The target is the catalytic domain of lipoate-protein ligase 1 from Plasmodium falciparum: KFNEPILFLWRNNRSIIIGKNQNIWSECNLKNIKEDGVLVARRFTGGGAVYHDLGNVCFTFLNNNINTSSNFLIILNTLKNHFNIEAKTQGRNDITVNDQKCSGSAFKKIKDVFLHHGTILINLEKNILNKYLTPDKIKYIKHGVSSVNARTINLSEINNNITCENLCIALIKEFTKFYEQNY

The starting design is a 77-residue minibinder: MKKKKYKEVIKSTNSADEMIAFVEKLIKEQKESKLFDEDNLLKKEILLEILKQAKEINKGNPESKDLFLILAIEPEN

This is the structural model for those sequences.
């Protein structure tokens, strides 16, 4: 039986991506979203709202069975071998450089298929999300984040030659290399 | 022992409709294949739904950029 791994890469225009079970009316400041021409979409996985723009590469791995360590290794090898960026996994979901988050992930199992999707930050516009959350949600986030505050980093701050396009090309090379070596 | 041979299936386009049609073609080929496998078909069906959502998110997209890339590894015949 041959397992056919899939990698899908894309970018989104300026958008607020809400989690599977979030209520758009209670989470989003729809007035500000509409005024700025920002899109709103719902993703397959749980969790909170995030902001995407063209400085953010979105990825999806589709595999049989849980394969998160292999997927993370492909990303880490991409950053190391093609951009000389030393990154590491942190916790279950994150990739960091210098303790700053450059990638986040979410997971879902659908029968025997394992979905692993996430983002890699190249030159995302930071600190935009709060403009598009409701006032009550903004206050909750500020109070709830005081004990643990993750900082993000765009990879272009570390290697100013990296682009979304050349990152995608490098990811493809490492994905194919990984599976050629392991089959 | 020899390693198995693989065929890379790579599609790059800035058209969501073109990518969706490509994945629909892959689904049809999978259903008709002697190498048919329900899990490989399900992955492509999930991918199709992800593509449809990506199309919705990117309505009103600015001009030219790489919007969608797919890579799949298949065994060679």
């Amino acid at each position: 039986k041959f397992n056919e791994p899939i990698l899908f890469l894309w970018r989104n225009n300026r958008s607020i991506i809400i989690g599977k079970n979030q209520n758009i009316w209670s989470e989003c400041n729809l007035k500000n979203i509409k005024e700025d021409g920002v899109l709103v979409a719902r993703r397959f996985t749980g969790g909170g709202a995030v902001y995407h723009d063209l400085g953010n590469v979105c990825f999806t791995f589709l595999n049989n069975n849980i394969n998160t360590s292999s997927n993370f290794l492909i990303i880490l090898n991409t950053l190391k071998n093609h951009f000389n960026i030393e990154a590491k996994t942190q916790g279950r979901n994150d990739i960091t450089v210098n303790d700053q988050k450059c990638s986040g992930s979410a997971f879902k199992k659908i029968k025997d298929v394992f979905l692993h999707h996430g983002t890699i930050l190249i030159n995302l516009e930071k600190n935009i999300l709060n403009k598009y959350l409701t006032p009550d949600k903004i206050k909750y986030i500020k109070h709830g984040v005081s004990s643990v505050n993750a900082r993000t980093i765009n990879l272009s701050e570390i290697n100013n030659n990296i682009t979304c396009e050349n990152l995608c090309i490098a990811l493809i090379k490492e994905f194919t290399k990984f599976y050629e070596q392991n089959y | 022992m020899k390693k198995k041979k693989y065929k890379e299936v790579i599609k790059s386009t800035n058209s969501a409709d073109e990518m969706i049609a490509f994945v629909e073609k892959l689904i049809k080929e999978q259903k008709e294949s002697k190498l048919f496998d329900e899990d490989n078909l399900l992955k492509k069906e999930i991918l199709l739904e992800i593509l449809k959502q990506a199309k919705e998110i990117n309505k009103g997209n600015p001009e030219s950029k790489d919007l969608f890339l797919i890579l799949a590894i298949e065994p060679e015949n």

At the site, the binder's second strand pairs with the edge of a target sheet: binder L69, L71 and I73 make backbone hydrogen bonds to target L9, L7 and P5, and their side chains meet a target helix. The binder's second helix covers target F8, F44 and V113, with polar contacts at either end. All structures here are computer models, and every effect on binding is predicted from them rather than measured. Each mutant carries swaps in the parent, the best binder so far.

The first mutant is Y6->F/Q53->S. In the parent, Y6 rests against target F2, E180 and Y183, and Q53 against target F44. Predicted binding is probably indistinguishable from the parent's, so neither swap is kept. The binder shifts, F6 retains only target F2, and S53 has no steady partner. New contacts, such as binder I50 on target W10, may offset the losses.

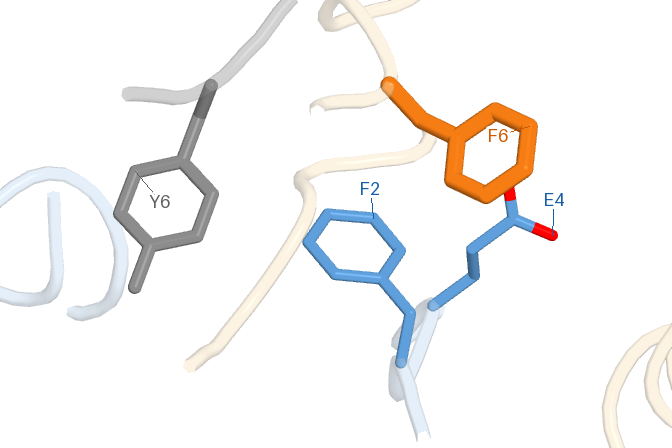
Y6->F near target F2 and E4, with the old binder laid onto the new pose, the old side chain gray, the new one orange and target residues blue. These views use one predicted model apiece and draw its polar contacts as dashes; the text goes by what most predictions agree on, which may be fewer bonds.

In L51->A/E74->Q, the old leucine lies on target F8 and the old glutamate sits beside the like-charged target E4. Versus the parent, this is predicted to be an equally good binder, and the parent stays. A51 hardly reaches target F8, while Q74 still meets target E4, now without a charge. Lost packing and relieved repulsion may cancel, or both may matter little.

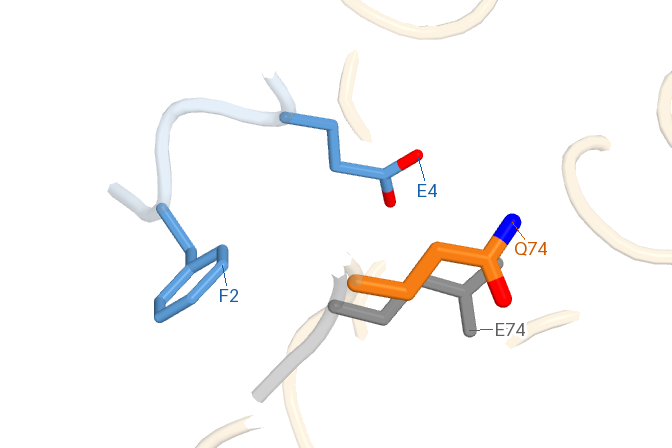
E74->Q beside target F2 and E4.

L71->A shortens a strand residue that bonds to the backbone of target L7 and presses on target I172, F175 and T176. Against the target, the mutant performs better than the parent in the prediction and becomes the new parent. A71 keeps the backbone bond and still touches target I172 and F175, while binder I50 gains target W10 and T60. Leucine may be too bulky here, with alanine letting the binder seat more comfortably.

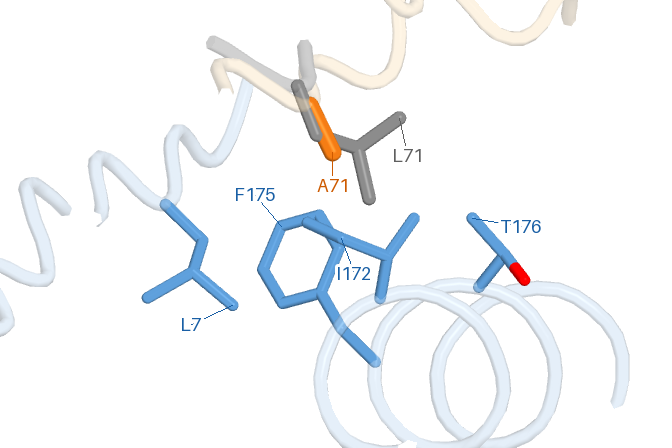
L71->A among target L7, I172, F175 and T176.

D39->A/D66->T removes two negative charges. Binder D39 forms a salt bridge with target K1 but lies near target D112, and binder D66 has no steady contact in this parent. The predicted consequence is preserved binding, and the swaps are set aside. Both new side chains only graze the target. Position 39 gives up an attraction and a repulsion together, which may explain the tie.

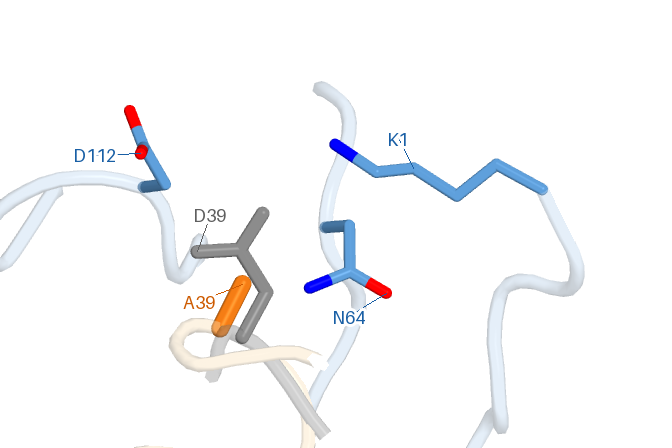
D39->A with target K1, N64 and D112.

L69->K puts a charge where leucine pairs with target L9 and touches target C168. Computed binding is probably no different from that of the parent, which stands. K69 keeps the backbone bond, lies along target C168 and I172, and forms a salt bridge with target E165. The cost of taking water away from those charges may absorb the benefit.

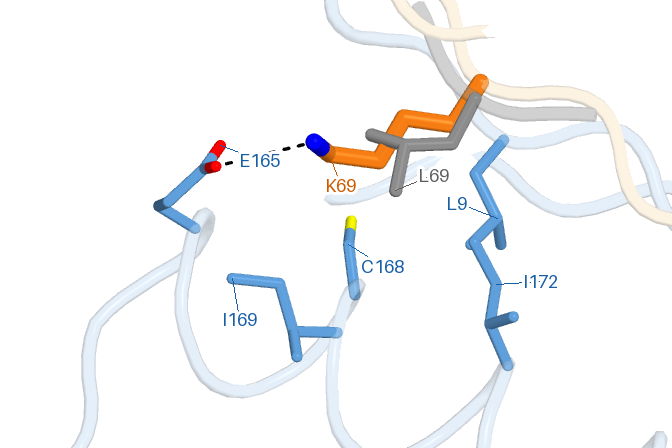
L69->K with target L9, E165, C168, I169 and I172.

A72->M lengthens a side chain that only brushes target P5, I6 and F175. Compared with the parent, the mutant is expected to bind equally well and is not adopted. M72 settles on target I6, but binder L69 stops packing against target L9, so the extra bulk may simply trade contacts.

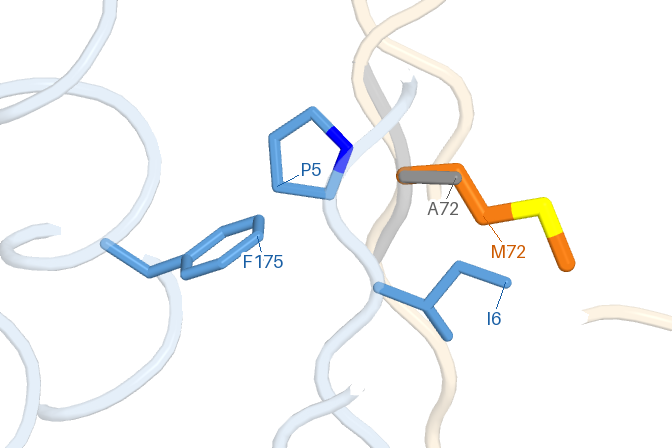
A72->M near target P5, I6 and F175.

K34->E/D37->S alters a binder loop, where K34 has no steady partner and D37 makes a salt bridge with target K1. The modelled mutant performs on par with the parent, which is retained. E34 also finds no partner, and S37 scarcely meets target K1. A salt bridge to a likely mobile chain end seems to be worth little.

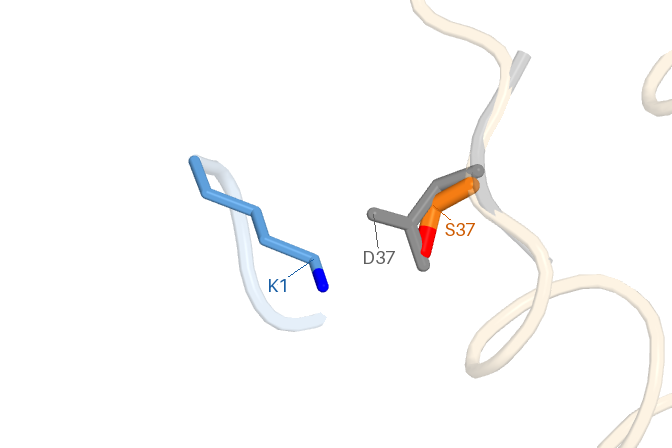
D37->S beside target K1.

D37->Y replaces that same partner of target K1 with an aromatic ring. The expected result is unchanged binding, so aspartate stays. Y37 leans on target K1 without the charge pairing. With serine also tolerated, this position appears undemanding.

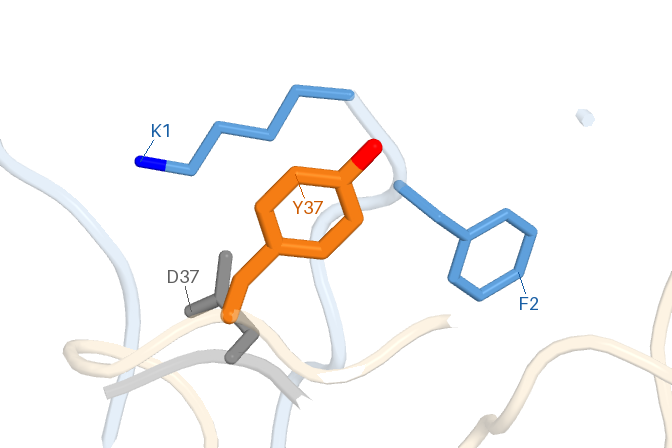
D37->Y with target K1 and F2.

I50->Q/N58->Q changes the binder's second helix. I50 sits among target F8, W10, F44 and T60, while N58 hydrogen-bonds to target N12 and the backbone of target N13. By prediction the mutant is probably indistinguishable from the parent, and it is not carried forward. Q50 keeps target F8 and F44 and hydrogen-bonds to target T60, whereas Q58 loses the asparagine's bonds. A gain at one position could be masking a loss at the other.

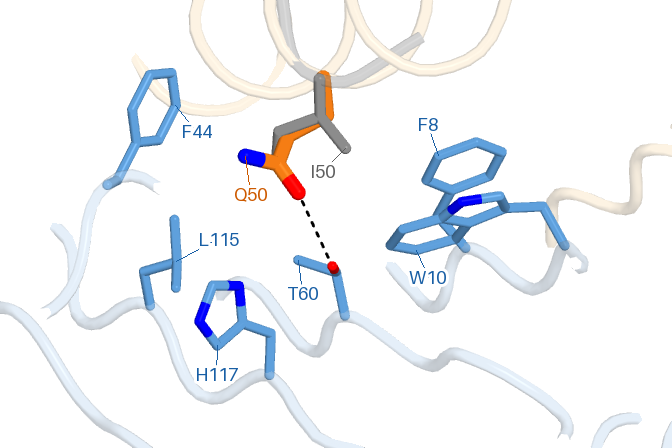
I50->Q among target F8, W10, F44, T60, L115 and H117.

I10->F enlarges a residue of the binder's first strand that touches target I172. Versus the parent, the mutant is modelled as an equally good binder, so isoleucine remains. F10 touches the same target residue, suggesting that the ring finds no further surface to cover.

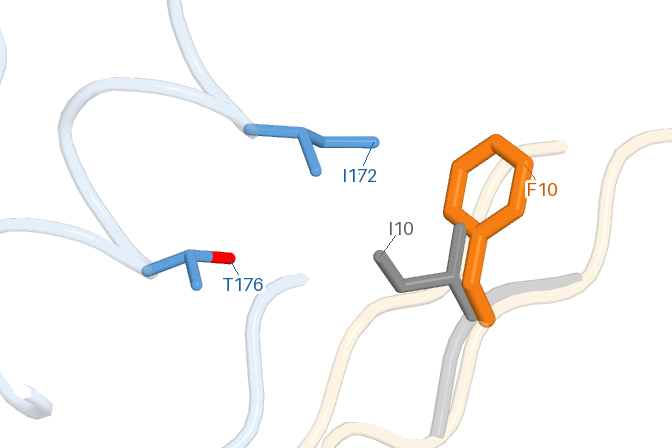
I10->F near target I172 and T176.

I50->Q/D66->T/L69->K regroups earlier swaps. In the parent, I50 contacts target F8, W10, F44 and T60, D66 has no steady partner, and L69 lies on target L9 and C168. This mutant is predicted to perform better than the parent and takes its place. Q50 again hydrogen-bonds to target T60, K69 again bridges to target E165, and T66 stays unengaged. Neighboring binder L67 leaves target E165 for target W10, R11 and C164. Each swap has appeared in a tie, so none can claim the credit alone. Small benefits may add up, perhaps helped by keeping binder N58.

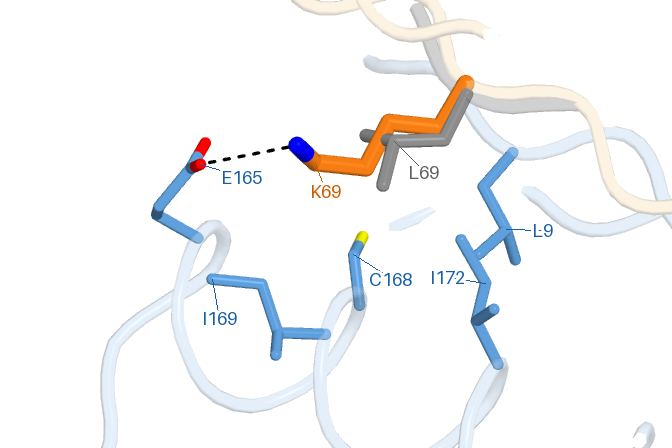
L69->K in the triple mutant, with target L9, E165, C168, I169 and I172.

In I57->W/F68->M/K69->I, the old I57 touches target N12 and A41, F68 lies on target F8 and W10, and K69 bridges to target E165. The computed consequence is preserved binding, leaving the parent in place. W57 extends onto target I17, L39 and R43, but M68 loses target W10 and I69 cannot form the salt bridge. Binder Q50 also loses its bond to target T60. The tryptophan's broader reach may compensate for these losses.

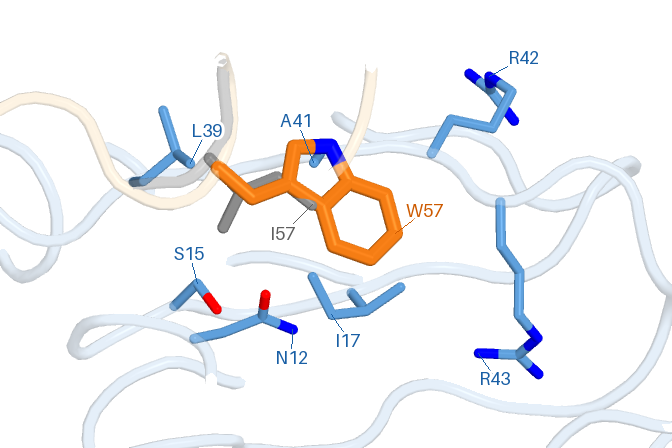
I57->W with target N12, S15, I17, L39, A41, R42 and R43.

L47->V/N61->L changes a helix leucine on target I6 and F8 and a loop asparagine on target N13 and L54. Predicted binding is probably slightly tighter, and the mutant becomes the parent. V47 keeps only target F8, while binder I70 takes up target I6. L61 has the same partners as before. Leucine may suit the nonpolar target L54 better, but the contacts do not clearly explain the small gain or say which swap supplies it.

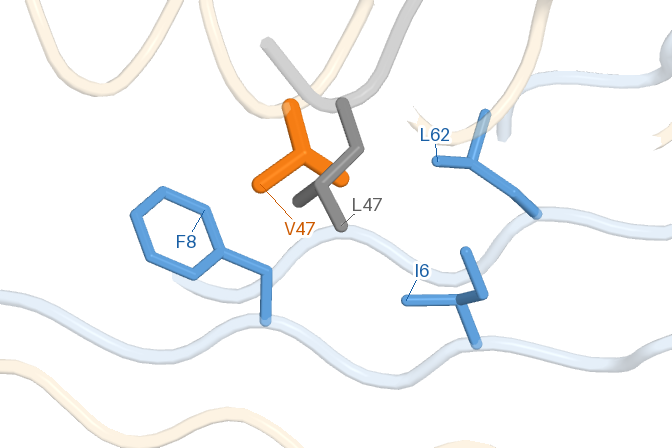
L47->V near target I6, F8 and L62.

In K4->R/Y6->F/E74->Q, the old residues touch target F2, E180 and E4, respectively. Versus the parent, the mutant is predicted to bind equally well, and its swaps are not kept. R4 stays on target F2, F6 adds target Y183, and Q74 hydrogen-bonds to target E4. Binder N40 loses its own bond to that glutamate's side chain, so the new bond may only replace an old one.

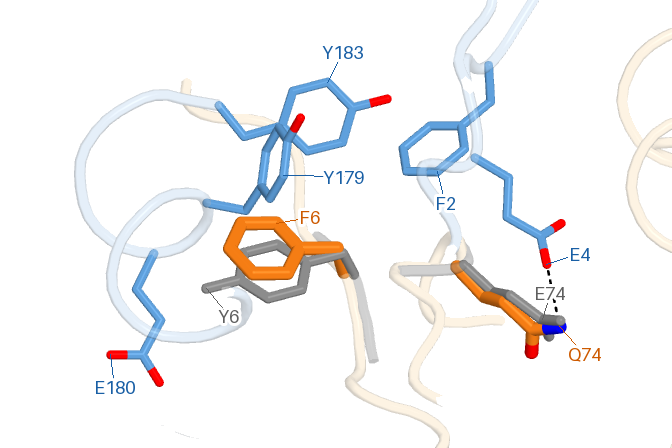
Y6->F and E74->Q with target F2, E4, Y179, E180 and Y183.

The best design overall carries L47->V/I50->Q/N61->L/D66->T/L69->K/L71->A. It has a confidently modelled interface and is predicted to bind far better than the start: MKKKKYKEVIKSTNSADEMIAFVEKLIKEQKESKLFDEDNLLKKEIVLEQLKQAKEINKGLPESKTLFKIAAIEPEN

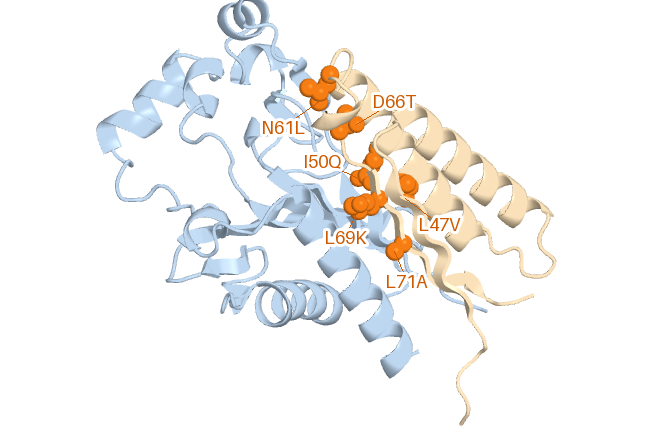
The whole final complex, with the target pale blue, the binder pale orange and side chains that differ from the start as orange spheres.

For this target, the predictions favor a binder strand that pairs through positions 69, 71 and 73 with target L9, L7 and P5. The clearest preference is for a small side chain at 71, alanine over leucine, facing target I172 and F175. Binder V47, L51 and F68 give nonpolar cover to target F8, while binder N40, K43 and K44, never varied here, make polar contacts around target E4.

As a group with T66, the predictions favor long side chains that both pack and make a polar bond: glutamine at 50 toward target T60 and H117, and lysine at 69 toward target E165. They slightly favor valine at 47 together with leucine at 61, and asparagine at 58 holds hydrogen bonds that glutamine does not. Avoid bulk at 71, and do not count on larger side chains at 10 or 72, changes at 37, or a lone new salt bridge to improve predicted binding.